Nanobody design against a Variovorax MJ0042 family finger-like domain-containing protein

Target sequence: MALEKMLEVLRERLDVEKARDSQKAVWQAFWNEAQKESGKPIPCPFCFVHTNQVNRIIPLPNEGKVARGRCEVCRNEYRWPDADA

Starting nanobody, numbered sequentially along the chain: EVQLVESGGGLVQTGGSLRLSCTASGSISSFNVMGWYRQVPGTQYELVAGISSSGSTVYEDSVKGRFTISRDNAKNTLYLQMNSLKPEDTGMYYCAGLDVVRFTRSWGQGTQVTVSS

Folding the sequences together gives this model.
Amino acid sequence: MALEKMLEVLRERLDVEKARDSQKAVWQAFWNEAQKESGKPIPCPFCFVHTNQVNRIIPLPNEGKVARGRCEVCRNEYRWPDADA
Amino acid sequence: EVQLVESGGGLVQTGGSLRLSCTASGSISSFNVMGWYRQVPGTQYELVAGISSSGSTVYEDSVKGRFTISRDNAKNTLYLQMNSLKPEDTGMYYCAGLDVVRFTRSWGQGTQVTVSS
């Protein structure tokens, strides 16, 4: 539920940044592989589209039932519901 | 650090074919996703094709049906077969690999493809 909402928000950000379908597919494939790692690192969609870098989103403290993360490089923040936190 | 080196570029007439190769200094099995990108100077990089470690592929719409990405782990090489080339395909082609453990994207130096009318 919370992971599904996080993915939805990040995929919407790819659309906002005008990622082409092929870029979204590569980002998704990388996401799927990252979920297999113990740390489950999260690739920043903004950086994926606009830079030639792969940068991770660092979790921030929740604001109530809203989870937050910030890219360590571009500093964009992302927010999603976290009913399981 | 794994180094990627592209080869196989050149000058070809419209309708021709080229096969690009990308050889890694280490094992390409360390890359969870690999791909080919292209750039015309002054523009952003465009993903042309990608391939996962499981063999799943993705193509940019403009090249579907004409280009084929593949990887040969035994030869430690990524390929791009380019058929029915058009002048719009002209650009510098780069091999790239995504490593989820290191959380990095490695890039080759590029190989020039020029398609004349």
């Amino acid at each position: 539920m919370a992971l599904e909402k996080m993915l939805e928000v990040l995929r919407e950000r790819l659309d906002v940044e005008k990622a082409r379908d092929s870029q979204k597919a590569v980002w998704q494939a990388f996401w799927n592989e990252a979920q297999k790692e113990s740390g489950k690192p999260i690739p920043c969609p903004f950086c994926f589209v606009h830079t030639n870098q792969v940068n991770r989103i660092i979790p921030l403290p929740n604001e109530g039932k809203v989870a937050r993360g910030r890219c360590e490089v571009c500093r964009n923040e992302y927010r999603w519901p976290d009913a399981d936190a | 650090e794994v180094q990627l080196v592209e080869s196989g570029g050149g000058l070809v007439q419209t309708g021709g074919s080229l096969r690009l190769s990308c050889t890694a200094s280490g094992s390409i099995s360390s890359f969870n996703v690999m791909g080919w990108y292209r750039q015309v100077p002054g523009t952003q990089y465009e993903l042309v094709a990608g391939i996962s470690s499981s063999g799943s592929t993705v193509y940019e719409d403009s090249v579907k049906g004409r280009f084929t990405i593949s990887r040969d782990n035994a030869k430690n090489t990524l390929y791009l077969q380019m058929n029915s080339l058009k002048p719009e395909d002209t650009g510098m082609y780069y091999c790239a690999g995504l490593d989820v453990v290191r959380f990095t994207r490695s890039w080759g130096q590029g190989t020039q493809v020029t398609v004349s009318s």

All structures here are predictions, and every effect on binding is inferred from scoring them rather than measured.

Round 1 tries V58H/F103I. The nanobody's Val58, in CDR2, rests against the target's Ser22 and Ala25, while its Phe103, in CDR3, lies among target Phe30, Pro41, Pro43, Val54, Asn55 and Arg56. Computed binding drops sharply, and the starting design remains the incumbent. The variant cannot be placed reliably, and either mutation could be responsible.

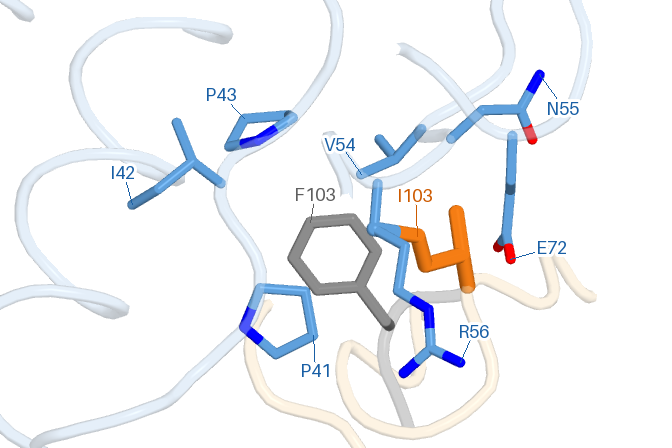
F103I near target Pro41, Pro43, Val54 and Arg56, with the old side chain gray, the new one orange and target residues blue. Here and below, any dashes link polar atoms that lie close in one sampled model; only those that persist from model to model count as bonds in the text.

Round 2 makes F103P alone, replacing the ring that spans target Phe30 and the neighboring loops. It ranks far worse and is dropped. No dependable complex emerges. Proline probably cannot fill the same space, and it also constrains the CDR3 backbone.

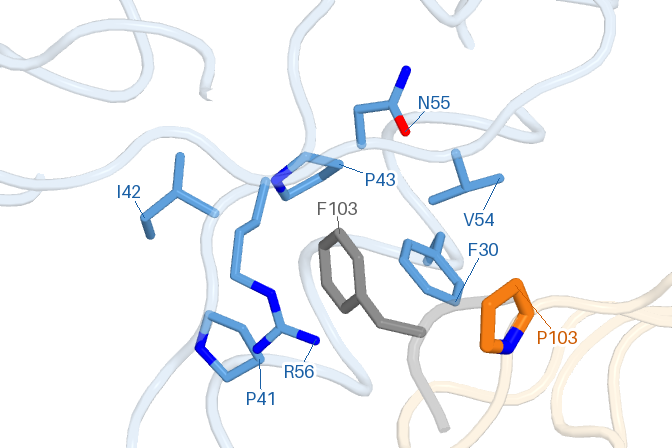
F103P overlaid on the earlier pose, near target Phe30, Pro43 and Val54.

Round 3 combines N32Y/D99N/F103N. In CDR1, Asn32 contacts target Glu33; in CDR3, Asp99 grazes target Phe30 and Phe103 holds its broad patch. The variant is far inferior by the score and is discarded. Its binding mode is uncertain. A small polar residue at 103 is a plausible cause, though the mutations are not separated.

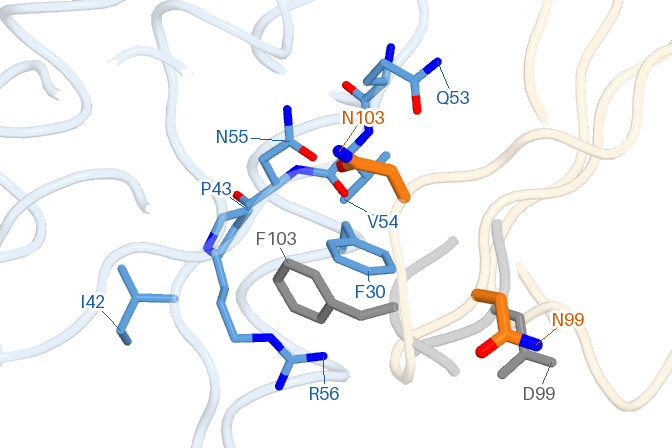
F103N and D99N overlaid on the earlier pose, near target Phe30, Val54 and Asn55.

Round 4 tests N32V by itself, where asparagine touches only target Glu33. Computed binding goes up, and this becomes the incumbent. Val32 keeps Glu33 and adds target Phe30, while the nanobody's Val33 picks up target Val26 and its Leu98 picks up target Phe48. A nonpolar side chain likely sits well beside the helix's aromatic ring.

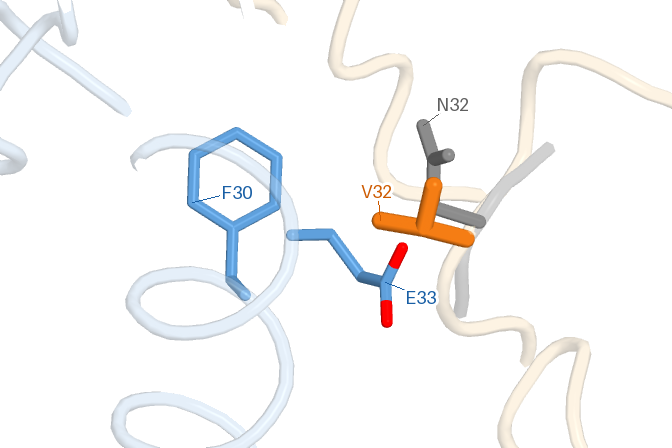
N32V beside target Phe30 and Glu33.

Round 5 changes CDR3 with V100A/V101R/R105M. Val100 lies along target Phe30, Glu33, Ala34 and Glu37, and Val101 just brushes Glu37. In the incumbent, Arg105 leans on target Asn52 and hydrogen-bonds to its backbone. The variant ranks better, so all three mutations carry forward. Ala100 keeps only Phe30 and Glu33, Arg101 rests against Glu37, and Met105 lightly meets target Asn52, Gln53 and Val54. The nanobody's Leu47 gains target Val26, while its Leu98 loses Phe48. A positive charge near Glu37 may help, but no single mutation can be credited.

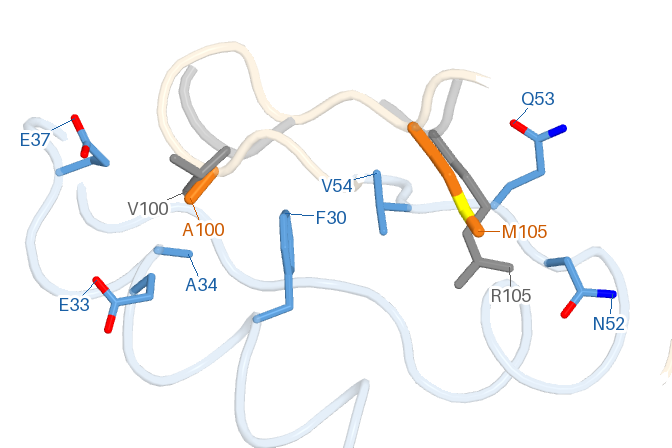
V100A and R105M, with target Phe30, Glu33, Glu37, Asn52 and Val54.

Round 6 is V33F, at a CDR1 valine touching target Val26 and Ala29. The mutation is predicted to diminish binding greatly and is not kept. Phe33 retains Val26 but loses Ala29, and the nanobody's Leu47 comes off Val26. The ring is probably too bulky to let the helix sit close.

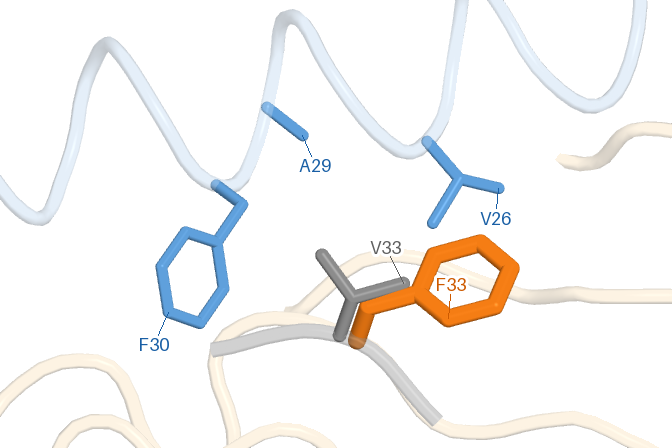
V33F facing target Val26, Ala29 and Phe30.

Round 7 makes L98V in CDR3, where leucine contacts target Phe30. Computed binding falls steeply, so Leu98 stays. Valine still touches Phe30, and the contacts alone do not explain the loss; the shorter side chain may fill the space less completely.

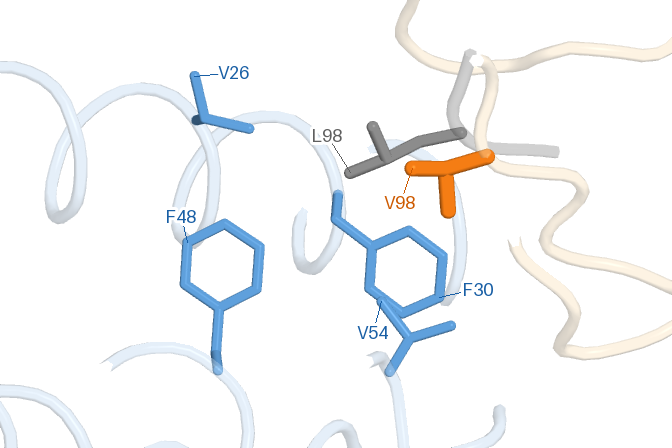
L98V among target Val26, Phe30, Phe48 and Val54.

Round 8 tries T104W, at a CDR3 threonine that only skims target Val54. This ranks much worse and is set aside. Tryptophan makes the same marginal contact, so its bulk adds no evident packing, and the reason for so large a drop is unclear.

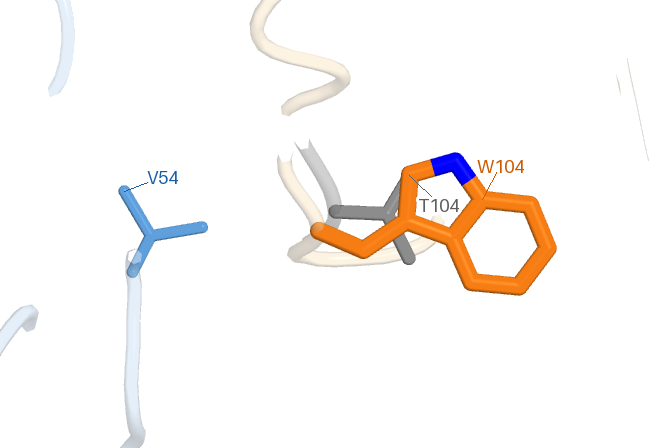
T104W next to target Val54.

Round 9 pairs V32N/L98M. Val32 touches target Phe30 and Glu33, and Leu98 touches Phe30. The pair is superior by the score and becomes the incumbent. The restored Asn32 contacts only Glu33, but Met98 reaches target Val26, Phe30, Phe48 and Val54. Elsewhere on the nanobody, Val33 trades Val26 for Phe30, Leu47 gains target Gln23, and Met105 settles against target Gln53. Methionine's long, flexible chain seems to suit this hydrophobic cluster. It is the likelier source of the gain, since asparagine at 32 ranked below valine earlier, but it is not tested alone.

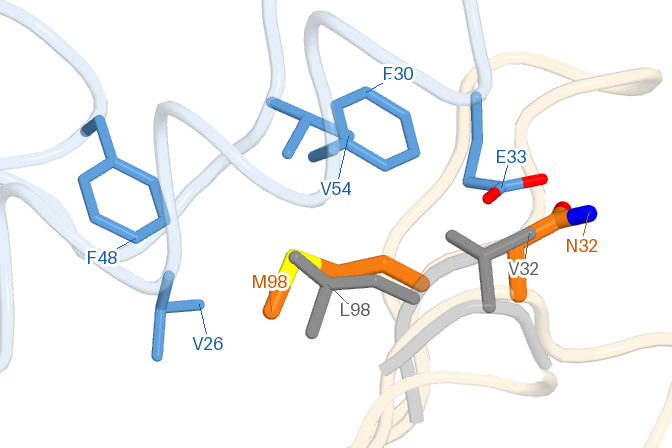
L98M and V32N, with target Val26, Phe30, Glu33, Phe48 and Val54.

Round 10 introduces Y59T/D99M/M105F. Tyr59 in CDR2 grazes target Ser22, Asp99 grazes target Phe30, and Met105 lies against target Asn52, Gln53 and Val54. Computed binding goes far down, and the incumbent stands. The prediction gives no trustworthy arrangement, so the loss cannot be traced to one position.

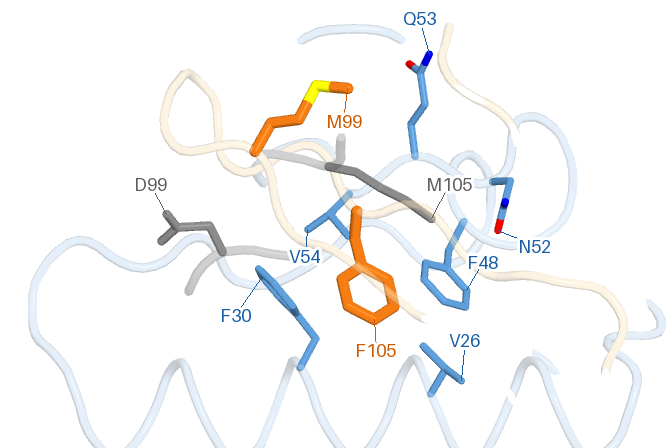
M105F and D99M near target Phe30, Phe48, Asn52 and Val54.

Round 11 returns three positions to their starting residues with M98L/A100V/M105R. Met98 occupies the hydrophobic cluster, Ala100 touches target Phe30 and Glu33, and Met105 covers target Asn52 to Val54. The variant ranks far worse and is dropped. Val100 regains target Ala34 and Glu37, and Arg105 meets Phe48 and recovers its hydrogen bond to the Asn52 backbone. However, Leu98 reaches only Phe30, which the nanobody's Val33 loses. The recovered contacts apparently do not make up for thinner hydrophobic packing.

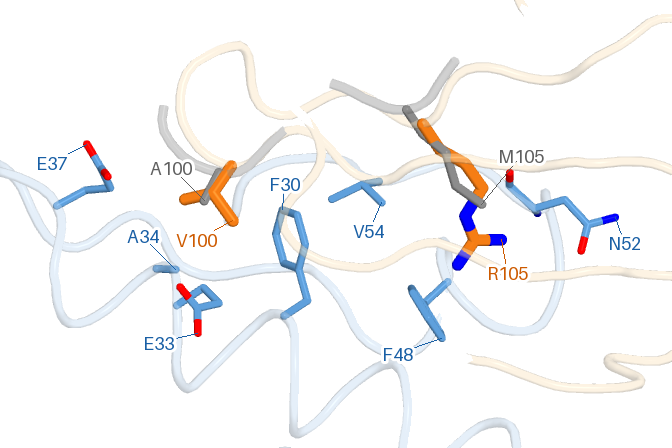
A100V and M105R, with target Ala34, Glu37, Phe48 and Asn52.

Round 12 tests T104I/M105N. Thr104 is at the fringe of target Val54, and Met105 rests on the Asn52 to Val54 stretch. The pair is predicted to diminish binding severely and is rejected. The model finds no convincing complex. Shorter, polar asparagine may cover that loop poorly, though isoleucine could also be at fault.

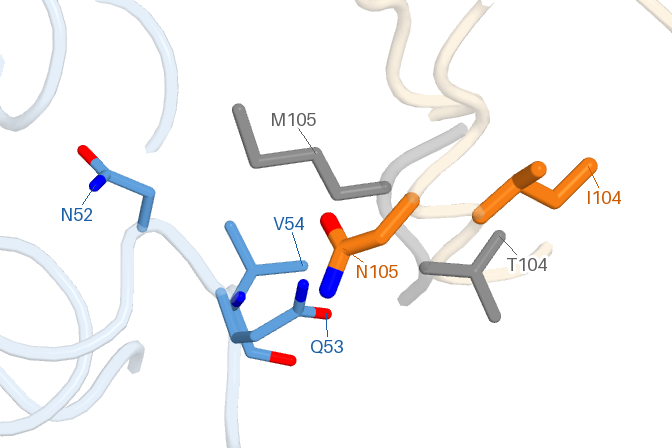
M105N and T104I overlaid on the earlier pose, beside target Asn52, Gln53 and Val54.

Round 13 applies M98Q/R101E/F103I. Met98 sits in the hydrophobic cluster, Arg101 lies against target Glu37, and Phe103 has its original partners plus target Ile42. By the score the result is greatly inferior, and the incumbent holds. Its placement is unreliable. Each mutation is a possible liability: a polar group among nonpolar residues, a negative charge beside glutamate, and a lost aromatic ring.

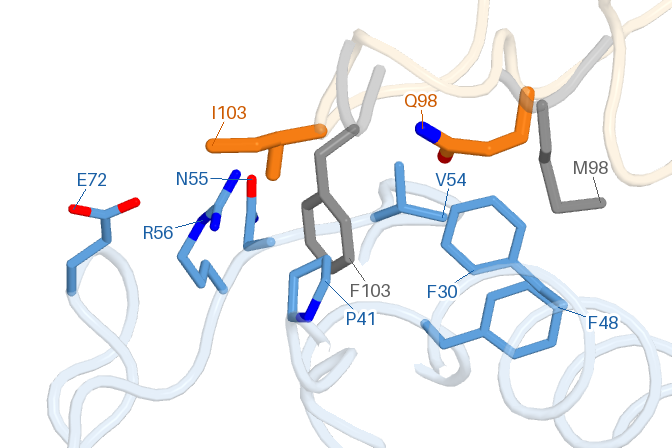
F103I and M98Q overlaid on the earlier pose, near target Phe30, Pro41, Phe48 and Val54.

Round 14 tries S53H/F103M/T104W. Ser53 in CDR2 brushes target Glu33, Phe103 fills its site between Phe30 and the target loops, and Thr104 skims target Val54. Computed binding goes down heavily, and nothing is kept. No credible binding mode results. Because T104W already fared badly alone, this says little about methionine at 103.

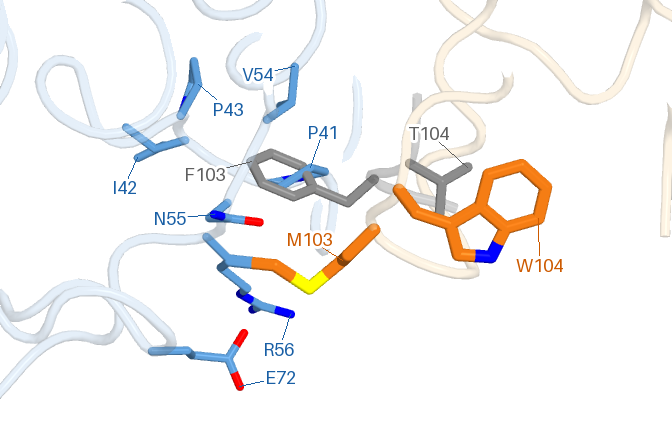
F103M and T104W near target Pro41, Pro43, Val54 and Arg56.

Round 15 makes F103T alone, at the ring contacting target Phe30, Pro41 to Pro43 and Val54 to Arg56. It ranks far below the incumbent, which stays. The complex is no longer predicted with confidence. As with proline, a small side chain probably leaves this broad site unfilled.

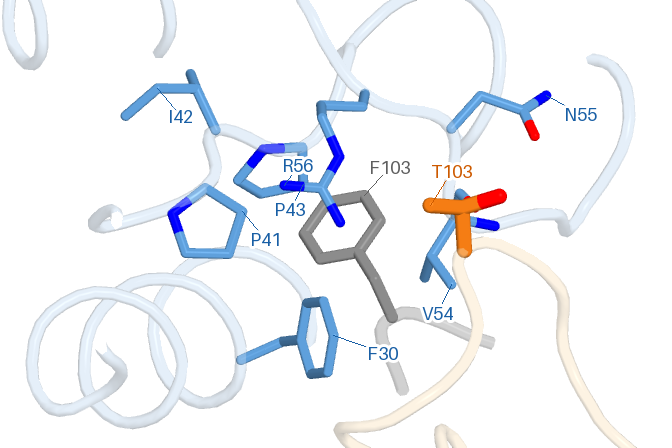
F103T overlaid on the earlier pose, near target Phe30, Ile42, Pro43 and Val54.

Round 16 is N32G, removing the side chain that contacts target Glu33. Computed binding is essentially unchanged, and the incumbent keeps Asn32. Glycine hardly reaches Glu33, but the nanobody's Ser53 now hydrogen-bonds to it, and its Arg101 forms a salt bridge with target Glu37. These gains may offset the lost contact.

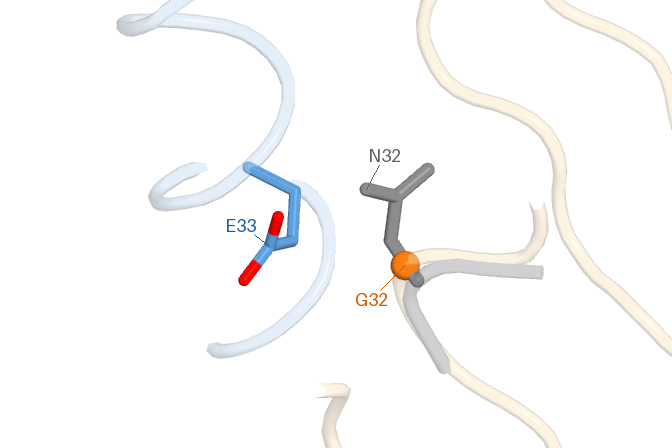
N32G beside target Glu33.

Round 17 combines V58D/A100V. Val58 rests on target Ser22 and Ala25, and Ala100 on target Phe30 and Glu33. The pair is much inferior by the score and is discarded. The pose is too uncertain to read. Valine at 100 was compatible with earlier complexes, so a charge pressed against the helix at 58 is the likelier problem, though unproven.

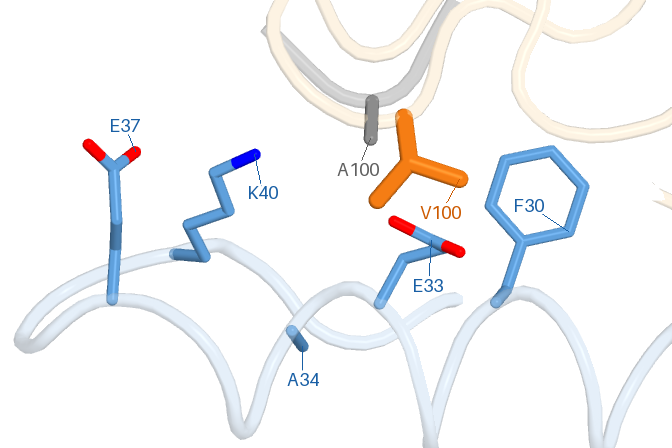
A100V near target Phe30, Glu33, Ala34 and Glu37.

The best design overall is the incumbent from round 9, carrying L98M/V100A/V101R/R105M. It ranks far better than the start, and its interface is predicted with confidence.

Final sequence: EVQLVESGGGLVQTGGSLRLSCTASGSISSFNVMGWYRQVPGTQYELVAGISSSGSTVYEDSVKGRFTISRDNAKNTLYLQMNSLKPEDTGMYYCAGMDARRFTMSWGQGTQVTVSS

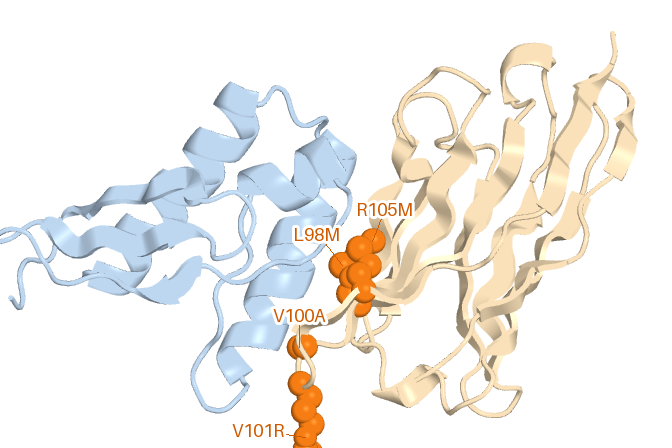
The final complex, target pale blue and nanobody pale orange, with side chains that differ from the start as orange spheres.

Against this target, the predictions favor hydrophobic packing around Phe30. Nanobody position 103 does best with phenylalanine, which links that residue to the target's Pro41 to Pro43 and Val54 to Arg56 loops. Position 98 appears to want a long, flexible nonpolar chain such as methionine, reaching target Val26, Phe48 and Val54. Compact valines at 33 and 58 fit against the helix. Ala100, Arg101 near target Glu37, and Met105 along the Asn52 loop are favored as a group. Position 32 is more tolerant: valine helps in one background, and glycine matches asparagine in another.

The framework supplies contacts that no round tests. Leu47 lies on target Ser22, Gln23 and Val26, Glu60 forms a salt bridge with target Arg20 and a hydrogen bond to Ser22, and Trp107 hydrogen-bonds to the backbone of target Asn52.

The predictions argue against replacing Phe103, shortening residue 98, or putting bulky aromatics at 33 or 104. Histidine or aspartate at 58, glutamine at 98 and glutamate at 101 also look unfavorable, though that evidence comes only from combined mutations.